The target is a cysteine-rich CPCC domain-containing protein from Actinomycetes.

Target sequence: MSETLRSNERYREGSCPCPCCGYLVHDSPPGSYDICRVCFWEDDLVQLRWPWYIDGANSESLVEAQNQYCTDIHAGRSRLSKWFAKKGPLKESEFRPIDPEIDNFDSVHDTKYEWPKDNTLLYWWRSSFWMRNE

Starting binder: RSIIFILFTYYAKELRELLKKGDLEAALEFIDQIRKILKDMSKTADEKDRSYIRVFLDRLDKLESDIKELMEEAKEAKQ

The predicted pose of the binder on its target:
């Protein structure tokens, strides 16, 4: 009985972060194809797995989208994004954009690794990042 | 690559530009147009393409709901 009351609340609505902006806007693990209501990044698993991959569900790569979002916020051009972010979703506290100097990603053209069993292991900013020890 | 995926990628890009401009009424009208096109295509699509269409329609429904919530809250804030 108490077991059902402790269902996995981690995956409630707004429990998974958008990898572009870090806000907890998704109710599913990566690959949902949902459009983030804060930064409008479309949740394409391939573009998370390979952050420089262009012409997926998003024309721009994840890295390009992160840079554009940061630039737009700094310049004050994202009124709608700021409104949605203010509305209530929390930003994951340890979230940061990809840093090519320290974050390990293989190439889509020369991949030597299979996919992780759990796609949340693709979140590069977490200690659980699947390629952290590579 | 499926024509459904290519078309939705194109439409998603235009939709995101409308949202970035804050033109919410135009965004809702564009969502209605995309939905109509996708539903028409589903009538002759094979099962694989039909499954893509269902995913894209669900996405549009979620986004439409978010836009309408924003518009409703904006009206209440002005009152």
């Amino acid at each position: 009985m108490s077991e059902t009351l402790r269902s996995n609340e981690r995956y409630r609505e707004g429990s998974c972060p958008c990898p572009c902006c870090g806000y907890l806007v998704h109710d599913s693990p990566p690959g949902s194809y949902d459009i983030c209501r804060v930064c409008f990044w479309e949740d394409d698993l391939v573009q998370l797995r390979w952050p420089w991959y262009i012409d997926g569900a998003n024309s721009e790569s994840l890295v390009e989208a992160q840079n554009q979002y940061c630039t737009d916020i700094h310049a004050g051009r994202s009124r709608l994004s700021k409104w949605f972010a203010k509305k209530g979703p929390l930003k994951e506290s340890e979230f940061r954009p990809i840093d090519p100097e320290i974050d390990n990603f293989d190439s889509v053209h020369d991949t030597k690794y299979e996919w992780p069993k759990d796609n949340t292991l693709l979140y590069w900013w977490r200690s659980s990042f699947w390629m952290r020890n590579e | 690559r499926s024509i459904i995926f290519i078309l939705f990628t194109y439409y998603a890009k235009e939709l995101r530009e409308l949202l970035k401009k804050g033109d919410l009424e135009a965004a809702l009208e564009f969502i209605d147009q995309i939905r109509k096109i996708l539903k028409d295509m589903s009538k002759t699509a094979d099962e694989k393409d039909r499954s893509y269409i269902r995913v894209f329609l669900d996405r549009l429904d979620k986004l439409e709901s978010d836009i309408k919530e924003l518009m409703e809250e904006a009206k209440e804030a002005k009152q």

All structures and binding effects described here are computed, and none has been measured.

## Round 1

Problem: What does p.Leu19Arg, in the binder's helix 1, do to the starting design?

Solution: Predicted binding is weaker, so the starting design remains the incumbent. Leu19 rests against target Phe40 and Leu80, whereas the arginine variant has no reliable placement. A charge probably suits this greasy patch poorly.

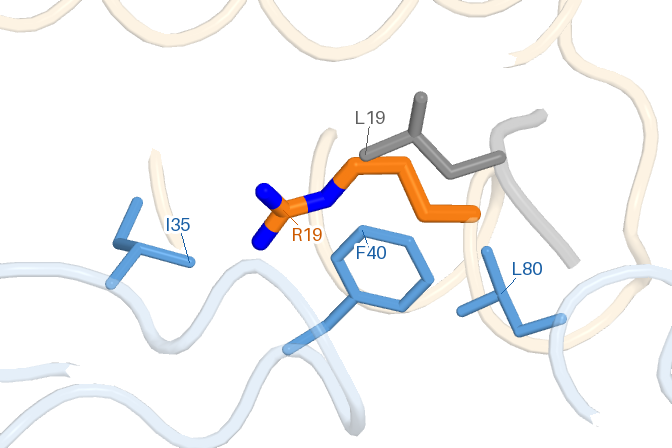
The p.Leu19Arg site, with the old side chain gray, the new one orange, and target Ile35, Phe40 and Leu80 blue. Each close-up shows one of several predicted models, with close polar atoms joined by dashes; the text counts only contacts that most of the models share.

## Round 2

Problem: How does p.Leu70Glu fare in helix 3?

Solution: Predicted affinity is much higher, and this becomes the incumbent. Glu70 keeps leucine's contacts with target Leu80 and Trp83 and adds a salt bridge to target Arg79, a likely source of the gain. The binder also shifts, its Arg16 trading packing against target Phe40 for a hydrogen bond to that residue's backbone and contacts with target Ile35 and Asn58.

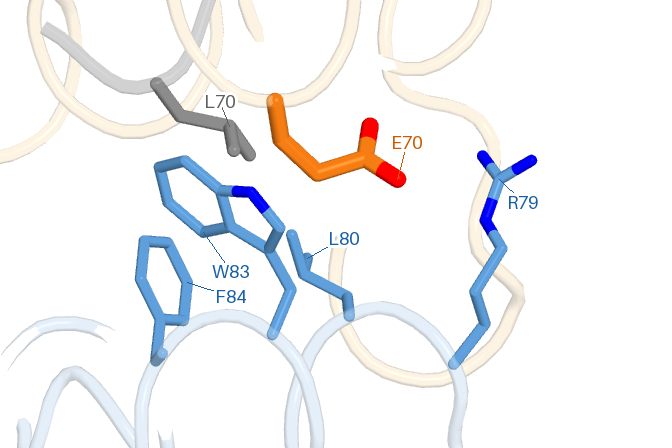
Mutation p.Leu70Glu beside target Arg79, Leu80, Trp83 and Phe84.

## Round 3

Problem: What follows from p.Asp66Ser + p.Glu70Trp, both in helix 3?

Solution: The modelled interface deteriorates sharply. Trp70 spreads across target Arg37, Phe40, Leu80, Trp83 and Phe84 in a shifted pose, while Ser66 only grazes Arg37. Losing the salt bridges from Asp66 to target Arg37 and Glu70 to target Arg79 may outweigh the added packing, though neither mutation is tested alone.

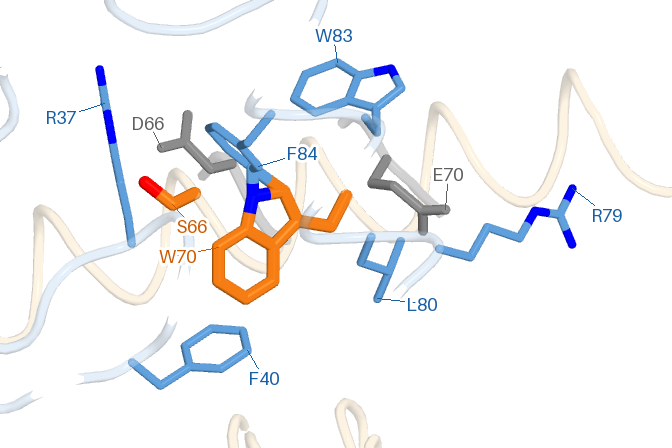
Mutations p.Asp66Ser + p.Glu70Trp among target Arg37, Phe40, Arg79, Leu80, Trp83 and Phe84.

## Round 4

Problem: How does p.Ala74Val, further along helix 3, compare with the incumbent?

Solution: It underperforms badly in silico. Ala74 just brushes target Arg79, and the valine variant cannot be placed with confidence. Valine's branching may crowd the site or strain the helix.

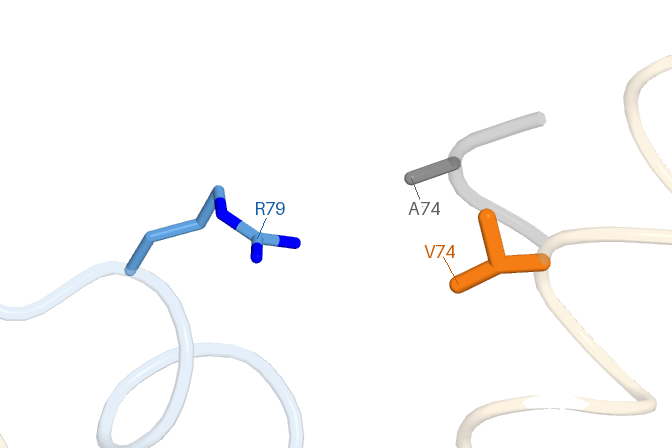
Mutation p.Ala74Val near target Arg79.

## Round 5

Problem: What is the effect of p.Asp66Phe in helix 3?

Solution: Predicted affinity is lower. Phe66 still touches target Arg37 and Phe84, but forfeits aspartate's salt bridge to Arg37 and contact with target Trp83. Aromatic bulk appears an inadequate substitute for the charge pair.

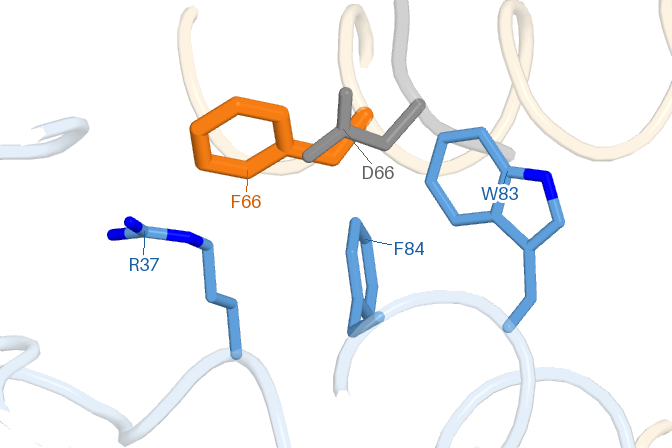
Mutation p.Asp66Phe with target Arg37, Trp83 and Phe84.

## Round 6

Problem: What happens when helix 3 receives p.Glu69Tyr?

Solution: The mutation is predicted to impair binding severely. Glu69 lies against target Trp83 and pairs with target Lys87; with tyrosine, no dependable arrangement emerges. A neutral ring cannot form that salt bridge, which plausibly explains the loss.

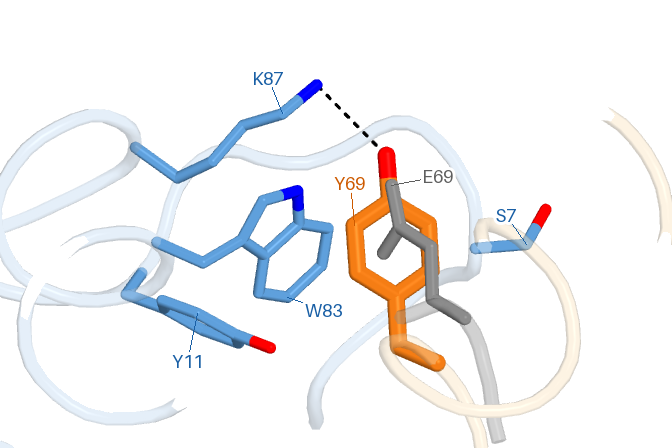
Mutation p.Glu69Tyr with target Ser7, Tyr11, Trp83 and Lys87.

## Round 7

Problem: Does p.Lys62Val in helix 3 help or hinder?

Solution: Predicted binding is far weaker, and the binder's position becomes uncertain. Lys62 makes only glancing contact with target Asp27, so the contacts do not explain so large an effect.

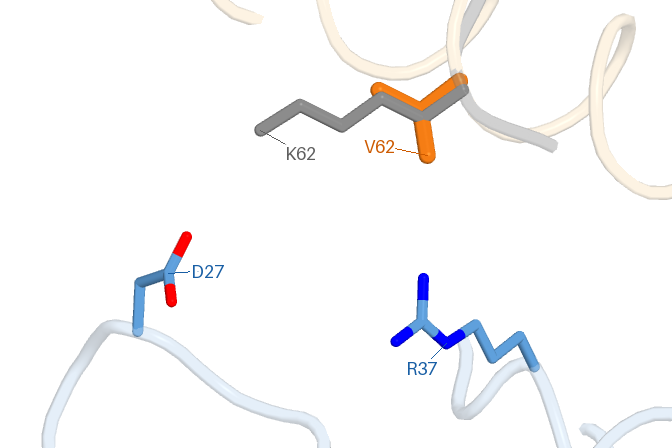
Mutation p.Lys62Val overlaid on the incumbent's pose, with target Asp27 and Arg37.

## Round 8

Problem: What does an acid introduced into helix 3 by p.Leu63Glu do?

Solution: Predicted affinity is much lower, with no trustworthy pose. Leu63 only skims target Arg37 and Phe84. Despite the nearby arginine, glutamate may be too sheltered here to keep its charge solvated.

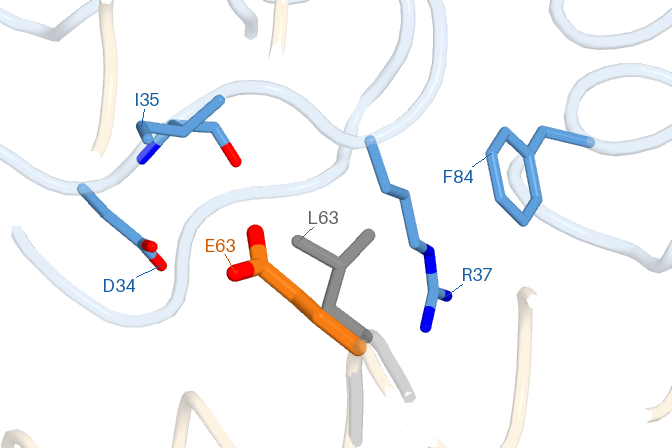
Mutation p.Leu63Glu overlaid on the incumbent's pose, with target Asp34, Ile35, Arg37 and Phe84.

## Round 9

Problem: How does p.Lys20Val perform in helix 1?

Solution: The modelled interface deteriorates greatly. Lys20 forms a salt bridge with target Glu60, and the valine variant finds no convincing fit. Losing a long, positive side chain opposite this acid is a likely cause.

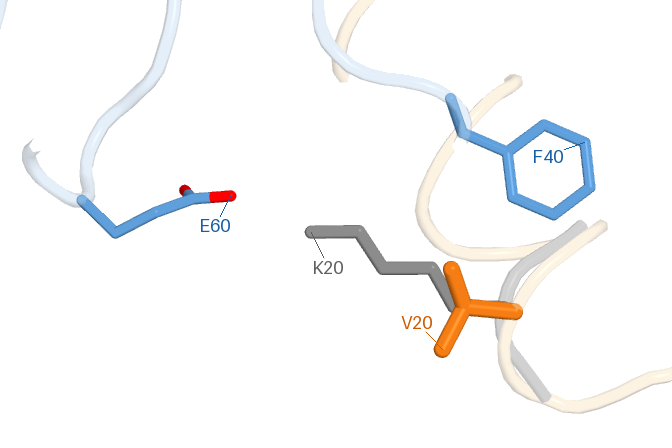
Mutation p.Lys20Val overlaid on the incumbent's pose, with target Phe40 and Glu60.

## Round 10

Problem: What comes of p.Arg16Gly, also in helix 1?

Solution: Predicted binding is much weaker, and the binding mode is unresolved. Arg16 touches target Ile35, hydrogen-bonds to target Asn58 and the Phe40 backbone, and pairs with target Glu60. Glycine has no side chain for these tasks and may also loosen the helix.

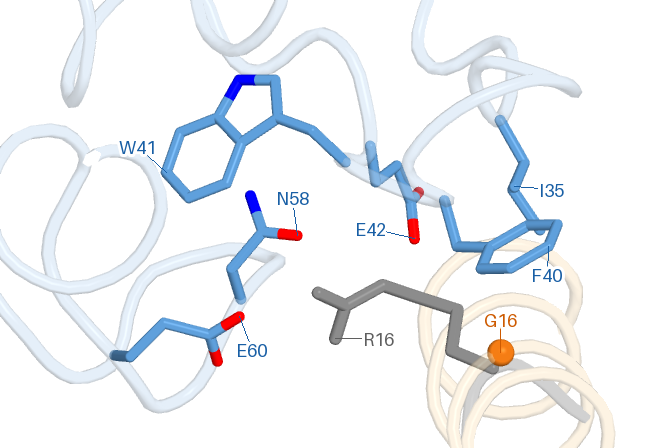
Mutation p.Arg16Gly overlaid on the incumbent's pose, with target Ile35, Phe40, Asn58 and Glu60.

## Round 11

Problem: How does p.Arg1Asn + p.Leu24Phe, in the N-terminal loop and helix 2, fare?

Solution: The pair underperforms heavily in silico and cannot be reliably positioned. Arg1 has no lasting target contact, while Leu24 sits against target Leu80. The larger ring might fit poorly, but the two effects cannot be separated.

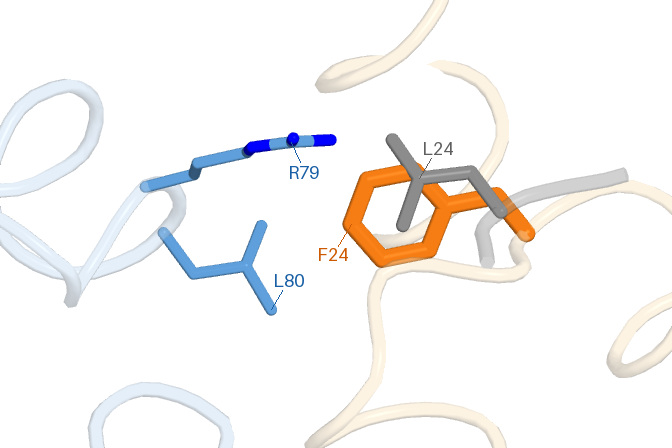
Mutation p.Leu24Phe beside target Arg79 and Leu80.

## Round 12

Problem: What does the charge reversal p.Glu73Lys do in helix 3?

Solution: Predicted affinity is far lower. Glu73 packs against and hydrogen-bonds to target Trp83 while pairing with target Lys87. The lysine variant has no well-defined pose, consistent with attraction to Lys87 turning into repulsion.

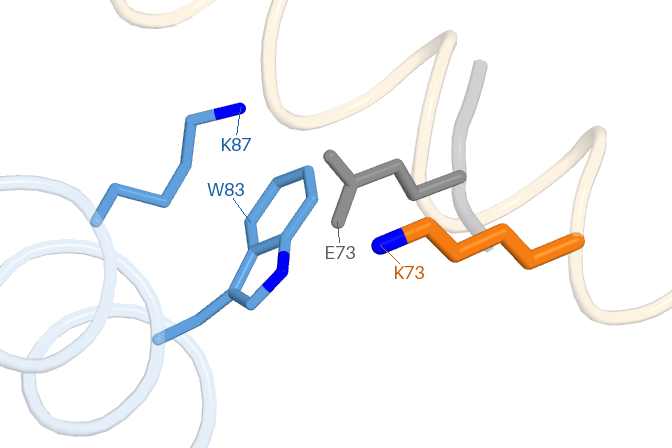
Mutation p.Glu73Lys with target Trp83 and Lys87.

## Round 13

Problem: What happens when p.Glu70Asp shortens an acid in helix 3?

Solution: The mutation is predicted to impair binding. Glu70 engages target Arg79, Leu80 and Trp83, whereas Asp70 pairs with target Arg37 and touches target Phe84. The binder shifts, and its Thr9 loses a hydrogen bond to target Glu42. Reach seems to matter alongside charge.

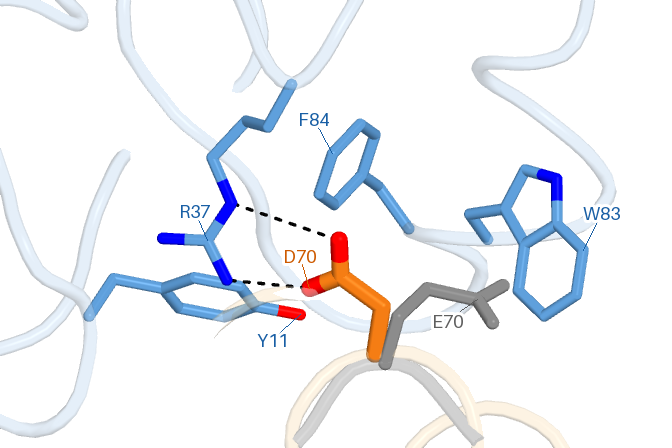
Mutation p.Glu70Asp, the old binder overlaid on the new pose, with target Tyr11, Arg37, Trp83 and Phe84.

## Round 14

Problem: What is the effect of p.Arg1Thr in the N-terminal loop?

Solution: It outperforms the incumbent in silico and is carried forward. Neither residue holds a steady target contact, and binder Leu24 loses its packing against target Leu80, so the contacts leave the gain unexplained.

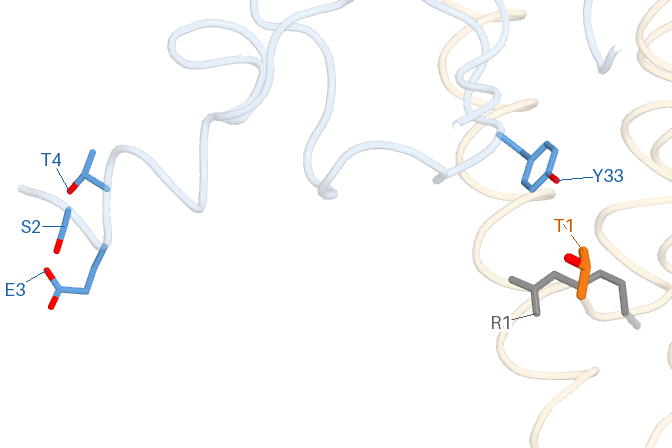
Mutation p.Arg1Thr with target Ser2, Glu3, Thr4 and Tyr33.

## Round 15

Problem: How does helix 1 respond to p.Phe8Gln?

Solution: Predicted binding is far weaker. Phe8 packs against target Ile35, while Gln8 instead hydrogen-bonds to the backbone of target Tyr33, and binder Thr9 loses its hold on target Glu42. The new bond apparently cannot repay the lost hydrophobic cover.

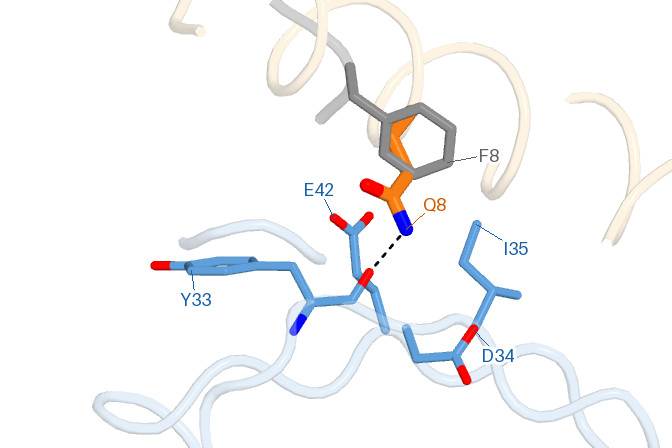
Mutation p.Phe8Gln with target Tyr33, Asp34, Ile35 and Glu42.

## Round 16

Problem: What follows from p.Ala12Met + p.Arg59Asn, in helices 1 and 3?

Solution: The modelled interface improves, and both mutations are kept. Met12 packs against target Ile35, which alanine scarcely reaches. Position 59 gives up a salt bridge to target Asp34 and a hydrogen bond to the target's Ser32 backbone; asparagine instead bonds to the backbone of target Tyr33 and Ile35, touching Asp34 and Ile35.

As the pose shifts, binder Phe5 settles onto target Gly56 and Ala57, and binder Thr9 exchanges target Glu42 for the Gly56 backbone. Fuller packing and backbone recognition may both contribute, but neither mutation can be credited alone.

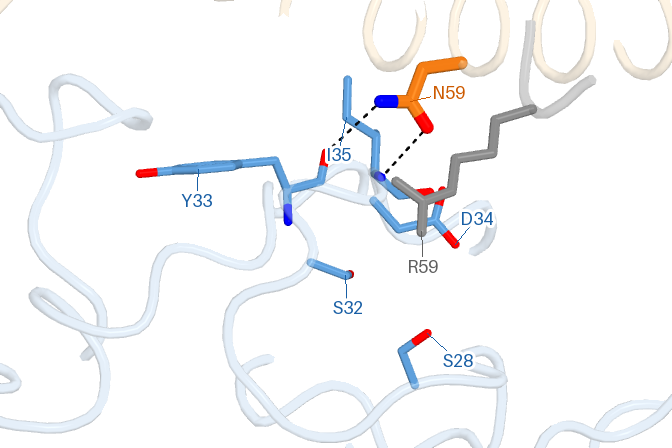
Mutation p.Arg59Asn with target Ser32, Tyr33, Asp34 and Ile35.

## What the target wants

The best design carries p.Arg1Thr + p.Ala12Met + p.Arg59Asn + p.Leu70Glu. Its interface is confidently modelled, and its predicted affinity is much higher than the starting design's.

Final binder: TSIIFILFTYYMKELRELLKKGDLEAALEFIDQIRKILKDMSKTADEKDRSYIRVFLDNLDKLESDIKEEMEEAKEAKQ

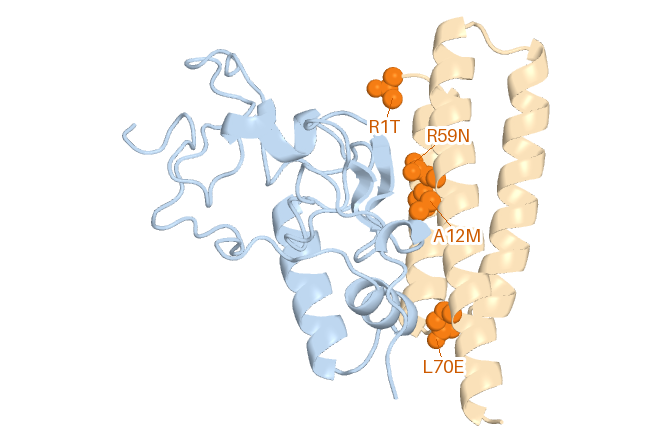
The final complex, with the target pale blue, the binder pale orange, and side chains that differ from the start as orange spheres.

On helix 3, the predictions favor acids facing the target's basic residues: binder Asp66 opposite Arg37, Glu70 opposite Arg79, and Glu69 and Glu73 opposite Lys87. All four also lie against target Trp83. At position 70, glutamate is preferred to both leucine and the shorter aspartate.

On helix 1, they favor hydrophobic side chains, with Phe8 covering target Ile35 and Leu19 covering target Phe40. Met12, also on Ile35, is favored in combination with the backbone-binding Asn59. Long basic side chains suit positions 16 and 20: in the final model, Arg16 hydrogen-bonds to target Asn58 and the Phe40 backbone, while Lys20 now pairs with target Asp72.

The predictions argue against removing or reversing these charges, placing polar or charged side chains at binder positions 8, 19 or 63, and introducing valine at 62 or 74, where even marginal contact does not make a position free to change.